The target is a YybH family protein from unclassified Tateyamaria: MTDRADIEALFDTYLSRWNARDFPGMASLFTEPTIYMTESGPLPIASRQEMEAMFRNKFAELDDQGFDHTEIGGITVSQCDAKTAFLEMNQVRRLRSDGSAMDELDAIYVCSKTPEGWRFAVVIGAWLDWRQRSEFLGETV

The starting nanobody, numbered sequentially along the chain, is: QLQLVESGGGLVQAGGSMRLSCAASRNIEGYLMGWHRQAPGKQRELVAKIFGSTTDYADSVKGRFTISRDNTKNTVYLQMNSLKVEDTAVYYCAALVLDPRNPYWGQGTQVTVSS

Here is the predicted structure of the unmutated complex.
């Protein structure tokens, strides 16, 4: 198994567990701590128990809006070194049961190779097509 | 939908103490909870935030204010000690899931510090 294949399998497992609402199973795919990049700066989530609680509340909010499942347009995996990789997810769509999209965004996950295998270590939400944007907030292209 | 209700504000003398409460309509264990404040004519600013075991504070309140939570009561607190006149503001409770980034806000509670 190559590192690329292992990271792709990590992603596939995550998406499957996400759509199954397997919150403990999702949390197990993350390091302790995990860093979430927020508008007020990096937020350490110290344990898988805290990660699971975050997922439970996130899904409560999504379910209030009619959330059914997530589809992802594509992924790109780039290895930075022996223990660090970069997973980009494009066109992350949160869908209702009627197929309408609640939102669409891109995401960037930093992956770390642990003794137990590859895990997610940093979570970054991004604007749709962020790589191709030339503008800064408050600027016009 | 999550609802947040602040209480505990009022008038207090400089150097005094006050505790604000924010009651949530559902479990808050997995939200990033925060207190913000807005003084007259100023922008709303973050005062303190809490997620799990992690807390953070604005420099202007470090050592004087303490954020805490009681998950069994779905309540977040802001203990404010050594109050100064410049702490006078409307204080808002906020809750955020990390993605999507739609914060929920309470309606605010007035804190007035008199000299």
């Amino acid at each position: 198994m190559t590192d690329r294949a292992d990271i792709e399998a990590l992603f596939d497992t995550y998406l499957s567990r996400w759509n199954a609402r397997d919150f403990p199973g999702m949390a197990s795919l993350f390091t302790e701590p995990t860093i979430y990049m927020t508008e007020s700066g990096p937020l350490p989530i110290a344990s898988r128990q805290e990660m699971e609680a975050m997922f439970r509340n996130k899904f409560a909010e999504l379910d209030d809006q009619g959330f059914d499942h997530t589809e992802i347009g594509g992924i790109t995996v780039s290895q930075c070194d022996a223990k660090t990789a970069f997973l980009e997810m494009n066109q992350v769509r949160r869908l209702r049961s009627d197929g309408s999209a609640m939102d669409e965004l891109d995401a960037i996950y930093v992956c770390s190779k642990t003794p137990e295998g590859w895990r997610f270590a940093v979570v970054i939400g991004a604007w749709l097509d962020w790589r191709q944007r030339s503008e800064f907030l408050g600027e016009t292209v | 939908q999550l609802q947040l209700v602040e209480s505990g504000g009022g008038l207090v003398q400089a150097g005094g103490s006050m505790r604000l409460s924010c009651a949530a309509s559902r479990n808050i264990e997995g939200y990033l909870m925060g207190w913000h404040r807005q003084a007259p004519g100023k922008q709303r600013e973050l005062v303190a935030k809490i997620f799990g075991s992690t807390t953070d504070y604005a420099d202007s309140v470090k050592g004087r204010f303490t954020i805490s939570r009681d998950n069994t009561k779905n309540t977040v607190y802001l203990q404010m000690n050594s109050l100064k006149v410049e702490d006078t503001a409307v204080y808002y409770c906020a809750a955020l899931v990390l993605d999507p980034r739609n914060p929920y806000w309470g309606q605010g509670t007035q804190v007035t510090v008199s000299s």

Every structure and effect here comes from computational prediction rather than measurement.

Step 1 is I28L in the nanobody's CDR1, and its predicted effect on binding is strongly negative. Either side chain only grazes target N57. The backbone hydrogen bond to N57 moves from binder G30 to E29, and binder F51 loses contact with target E50. Position 28 may help shape the loop, though its own contacts don't explain so large a drop. The starting design stays as the baseline.

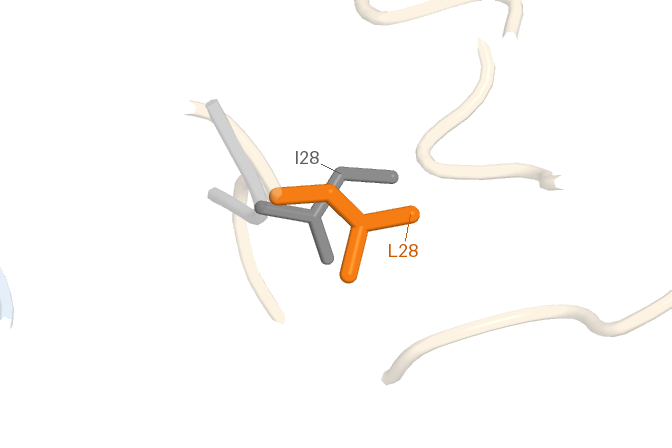
I28L, with the old side chain gray and the new one orange; target residues are blue in the close-ups, but none is near enough to appear here. Dashes in these pictures mark polar contacts in a single prediction; the text follows the consensus of the predictions, so the two can differ.

Step 2, the G30I swap in CDR1, is predicted to reduce affinity sharply. The glycine backbone hydrogen-bonds to target N57, whereas the isoleucine variant can't be placed reliably on the target. Glycine fits tight spaces and backbone angles that a branched residue can't, and either could matter here. G30 stays.

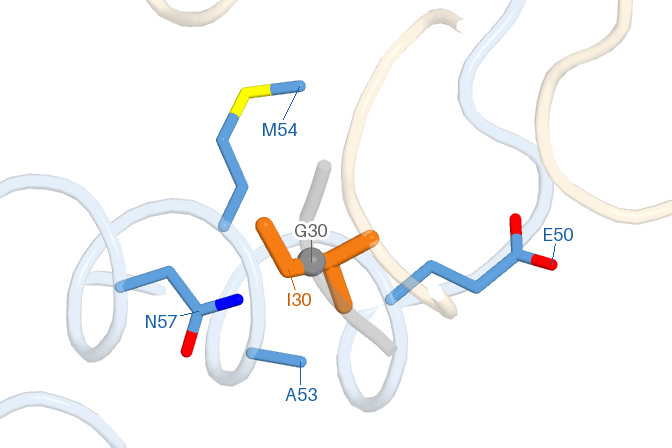
G30I beside target E50, A53, M54 and N57.

With R26Y and Y104F in step 3, the binder is expected to grip the target far worse. In the baseline, R26 in CDR1 forms a salt bridge with target D64, and Y104 in CDR3 rests against target E61 and hydrogen-bonds to it. The variant has no dependable bound model. The swaps remove a positive charge and a hydroxyl that suit this acidic stretch of helix, so either could be responsible. Neither is kept.

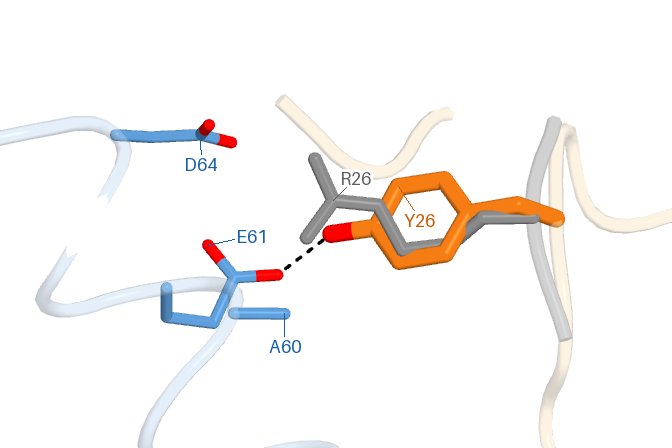
R26Y with target A60, E61 and D64.

Step 4 pairs I28Y with F51V, and the computed effect on binding is strongly negative. Binder I28 hardly reaches the target, but F51 in CDR2 lies against target L43, I45, E50 and M54. Valine would probably cover less of that mostly hydrophobic patch. With two swaps and no trustworthy pose, that remains a guess, and the baseline stands.

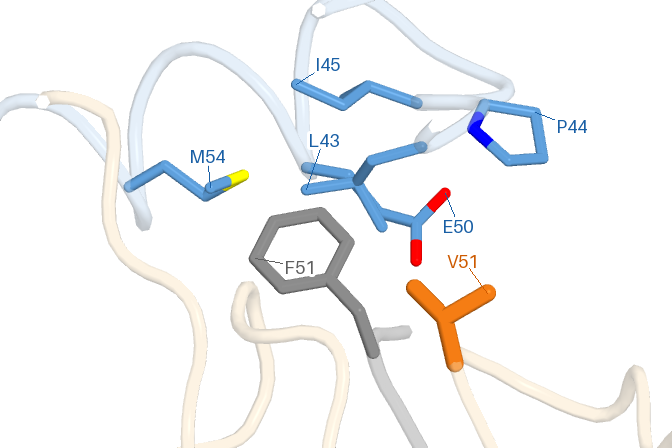
F51V among target L43, P44, I45, E50 and M54.

Step 5 combines Y31Q with P100F, which enhances predicted affinity. In CDR1, Y31 touches target N57 and E61 and hydrogen-bonds to E61, while Q31 directs both its packing and its hydrogen bond to N57. In CDR3, P100 has no consistent contact, but F100 lies against target E61 and L62, plausibly burying more of the helix surface.

Nearby, binder D99 trades its salt bridge with target R94 for a backbone hydrogen bond, and gains packing and a hydrogen bond with target Y36. Binder G30 loses its bond to target N57, and binder F51 its contact with target E50. Neither swap can take sole credit, and both enter the new baseline.

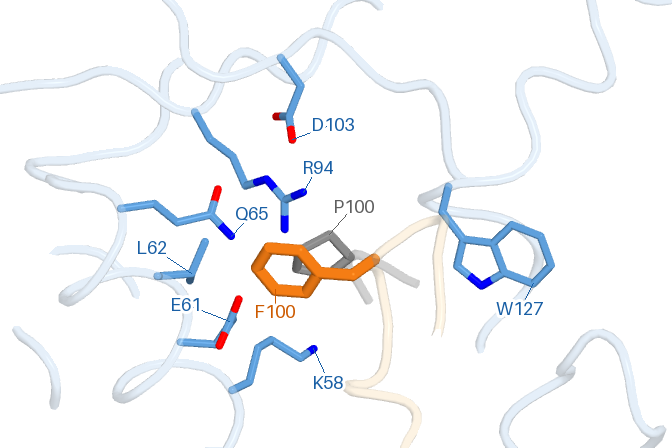
P100F with target residues including K58, E61, L62 and R94.

With E29N and G30Y in step 6, the modelled grip is far worse. Both original residues only brush the target helix. N29 makes no lasting contact, while Y30 presses against target E50, A53 and M54. Meanwhile, binder S53 loses both hydrogen bonds to E50, and binder Q31 stops packing against target N57. The ring may be gaining its contacts by crowding out better ones. Both swaps are dropped.

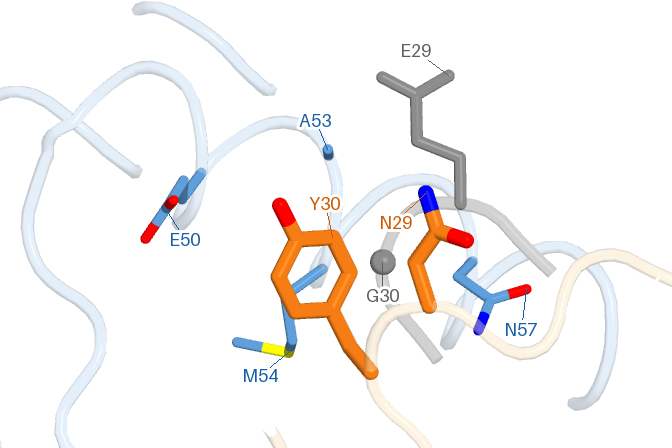
G30Y and E29N near target E50, A53, M54 and N57.

Step 7 is D99W in CDR3, and its predicted effect on binding is negative. The aspartate has a salt bridge with target K58, a hydrogen bond to Y36 and a backbone hydrogen bond to R94, along with some packing. Tryptophan keeps only the packing against K58, which suggests that bulk is a poor substitute for this polar network. The baseline keeps D99.

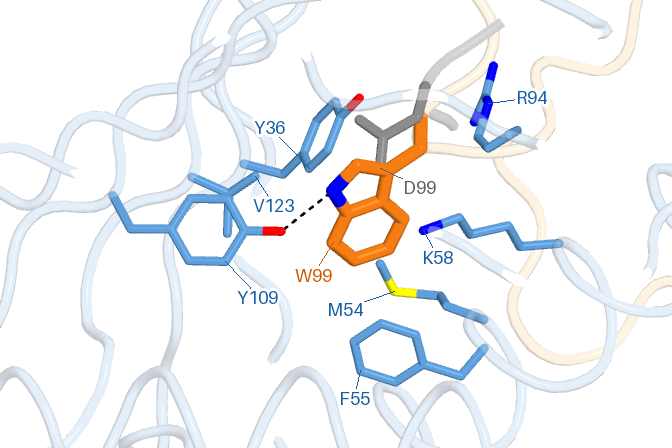
D99W with target residues including Y36, K58 and R94.

Step 8, R26F plus K49S, greatly reduces computed affinity. In this baseline, R26 forms salt bridges with target E61 and D64, and K49 in CDR2 hydrogen-bonds to both the backbone and side chain of target S40. Neither replacement holds a steady contact, presumably because phenylalanine lacks the charge and serine the reach. The two losses can't be weighed separately, and neither swap carries forward.

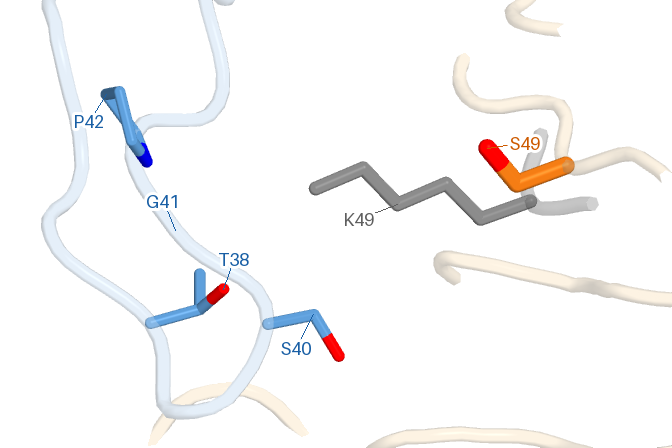
K49S near target T38, S40, G41 and P42.

With F51H alone in step 9, the binder is predicted to hold the target far less well. Histidine still touches target L43 and I45 but no longer M54. Hydrogen bonds from binder Q31 to target N57 and from the binder S53 side chain to target E50 also go. This patch seems to prefer the larger, less polar ring, and F51 stays.

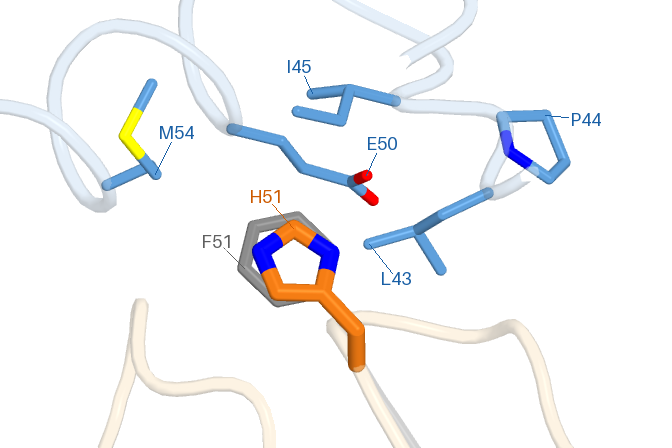
F51H among target L43, P44, I45, E50 and M54.

Step 10 is Q31H, and the modelled effect on binding is positive. Histidine keeps glutamine's packing and hydrogen bond with target N57 and adds a backbone hydrogen bond to it. Binder N27 and G30 gain hydrogen bonds to N57 as well. An asparagine amide can both donate and accept, so a closer fit of CDR1 around it may outweigh what goes missing: binder L32 leaves target L43, and binder D99 loses its packing against target K58 and its backbone bond to R94. H31 joins F100 in the baseline.

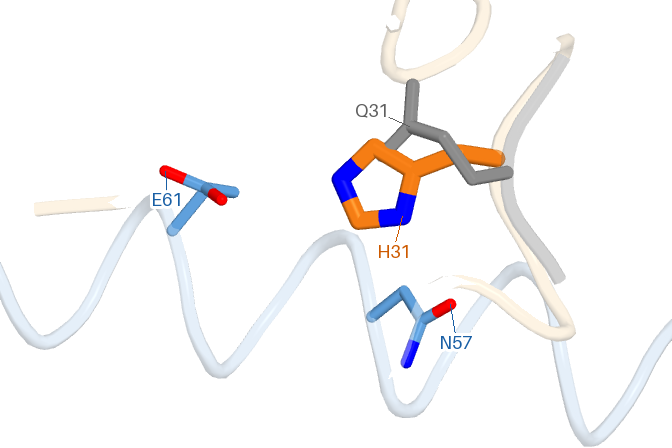
Q31H beside target N57 and E61.

Step 11 brings E29M and F51M, which are expected to lower affinity a great deal. Binder E29 touches target A53 and makes a backbone hydrogen bond to N57, while binder F51 covers target L43, I45 and M54. No reliable complex emerges for the variant. Flexible methionine may stand in poorly for a flat ring, but E29M could contribute too. The baseline is unchanged.

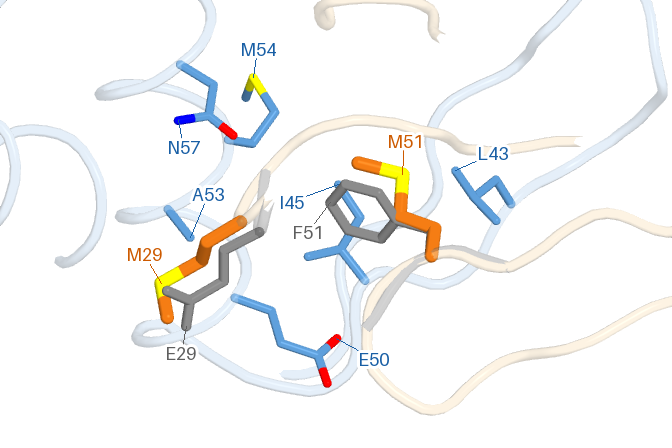
F51M and E29M, laid onto the earlier design's pose, with target L43, I45, E50, A53, M54 and N57.

With N27Q and L98F in step 12, the predicted grip is much weaker. The longer Q27 loses the hydrogen bond to target N57 and only skims it. In CDR3, F98 meets the same target residues as leucine (Y36, L43 and M54) but lacks its backbone hydrogen bond to K58. Binder G30 and H31 lose their backbone bonds to N57 too. Extra size at either site may upset a close fit, and both swaps are discarded.

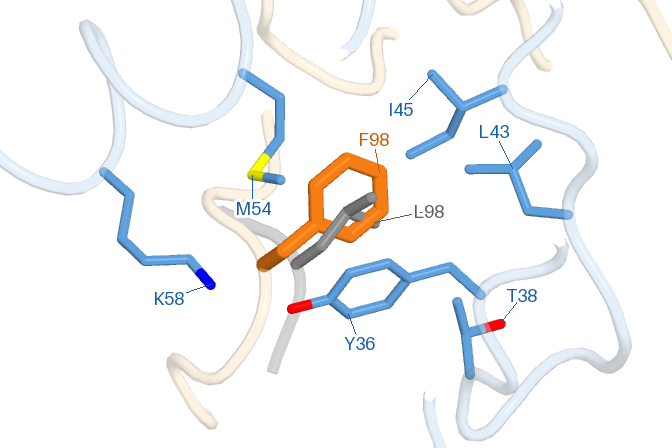
L98F with target Y36, T38, L43, I45, M54 and K58.

Step 13 tries H31Y with S53K, and the computed effect on binding is negative. Tyrosine regains its hydrogen bond to target E61 and still touches N57, but gives up histidine's hydrogen bonds there. In CDR2, K53 keeps the backbone bond to target E50 and loses serine's side-chain bond, with no salt bridge appearing despite the opposite charges. Either loss could account for the result, and H31 and S53 remain.

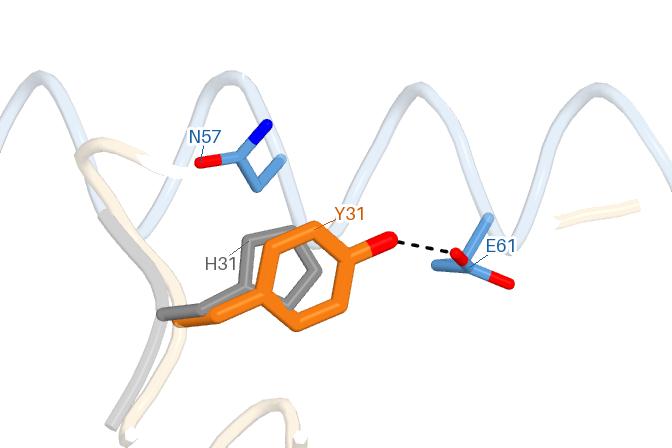
H31Y beside target N57 and E61.

Step 14, the G30H swap, reduces predicted affinity steeply. Histidine trades glycine's backbone bond to target N57 for packing against E50 and M54, and the binder shifts on the target. New hydrogen bonds form elsewhere, but binder H31 loses both of its own to N57. As with isoleucine and tyrosine, the likely trouble is too little room for a large side chain at position 30. Glycine stays.

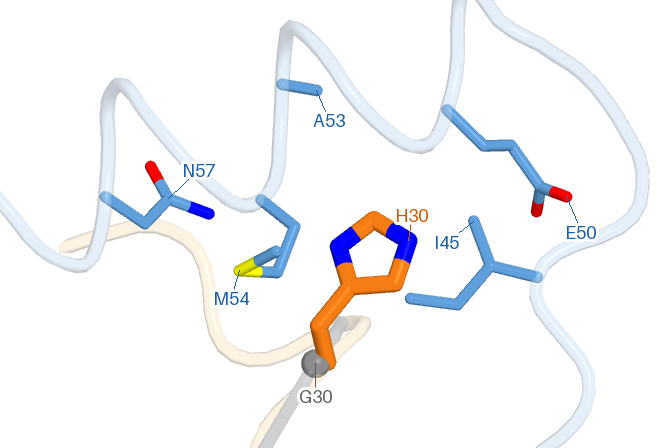
G30H, with the old binder laid onto the new pose, near target I45, E50, A53, M54 and N57.

With D99M and R101F in step 15, the binder is expected to grip the target worse. M99 keeps target Y36, reaches V123, I124 and G125 and makes a backbone bond to R94, but gives up the K58 salt bridge. Binder position 101 moves from target W127 to L105. Binder G30 and H31 also lose their backbone bonds to target N57. The added hydrophobic contact apparently doesn't repay these losses, so the baseline holds.

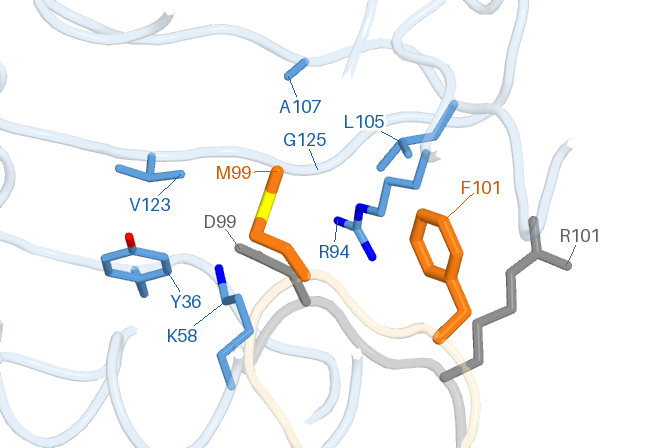
D99M and R101F with target residues including Y36, K58, R94, L105, V123 and G125.

The best design overall comes from step 10. It carries Y31H and P100F relative to the start and is predicted to bind far better, with a confidently modelled interface: QLQLVESGGGLVQAGGSMRLSCAASRNIEGHLMGWHRQAPGKQRELVAKIFGSTTDYADSVKGRFTISRDNTKNTVYLQMNSLKVEDTAVYYCAALVLDFRNPYWGQGTQVTVSS

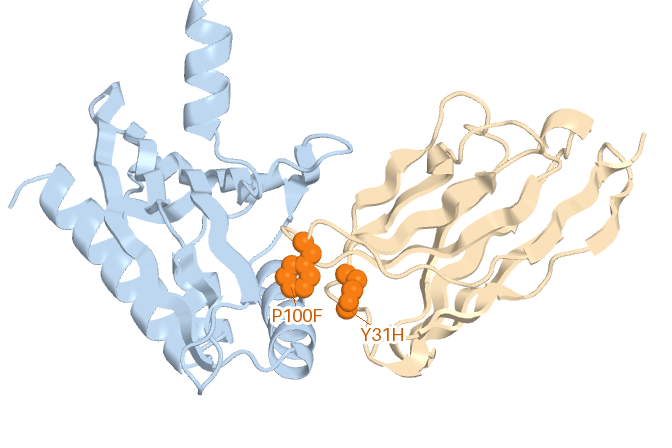
The whole final complex, with the target pale blue, the binder pale orange and the side chains that differ from the start as orange spheres.

For this target, the predictions favor a CDR1 that fits closely around target N57, with hydrogen bonds from binder N27, E29, G30 and H31. Histidine beats glutamine at 31 in a direct comparison, and glycine is preferred to every replacement tried at 30. The target's hydrophobic patch around L43, I45 and M54 is best covered by binder F51 and L98. An aromatic ring at 100 against target E61 and L62 also belongs to the favored design, although its contribution is never isolated.

Around that core, the favored design keeps matched polar partners: binder R26 with target E61 and D64, K49 with target S40, S53 with target E50, D99 with target K58, and Y104 with target E61. Most of that evidence comes from paired swaps, so the individual weights are uncertain. The predictions argue against bulk at 30, a more polar ring at 51, and trading charged contacts for hydrophobic ones. They also caution against treating I28 as free to change just because it scarcely touches the target.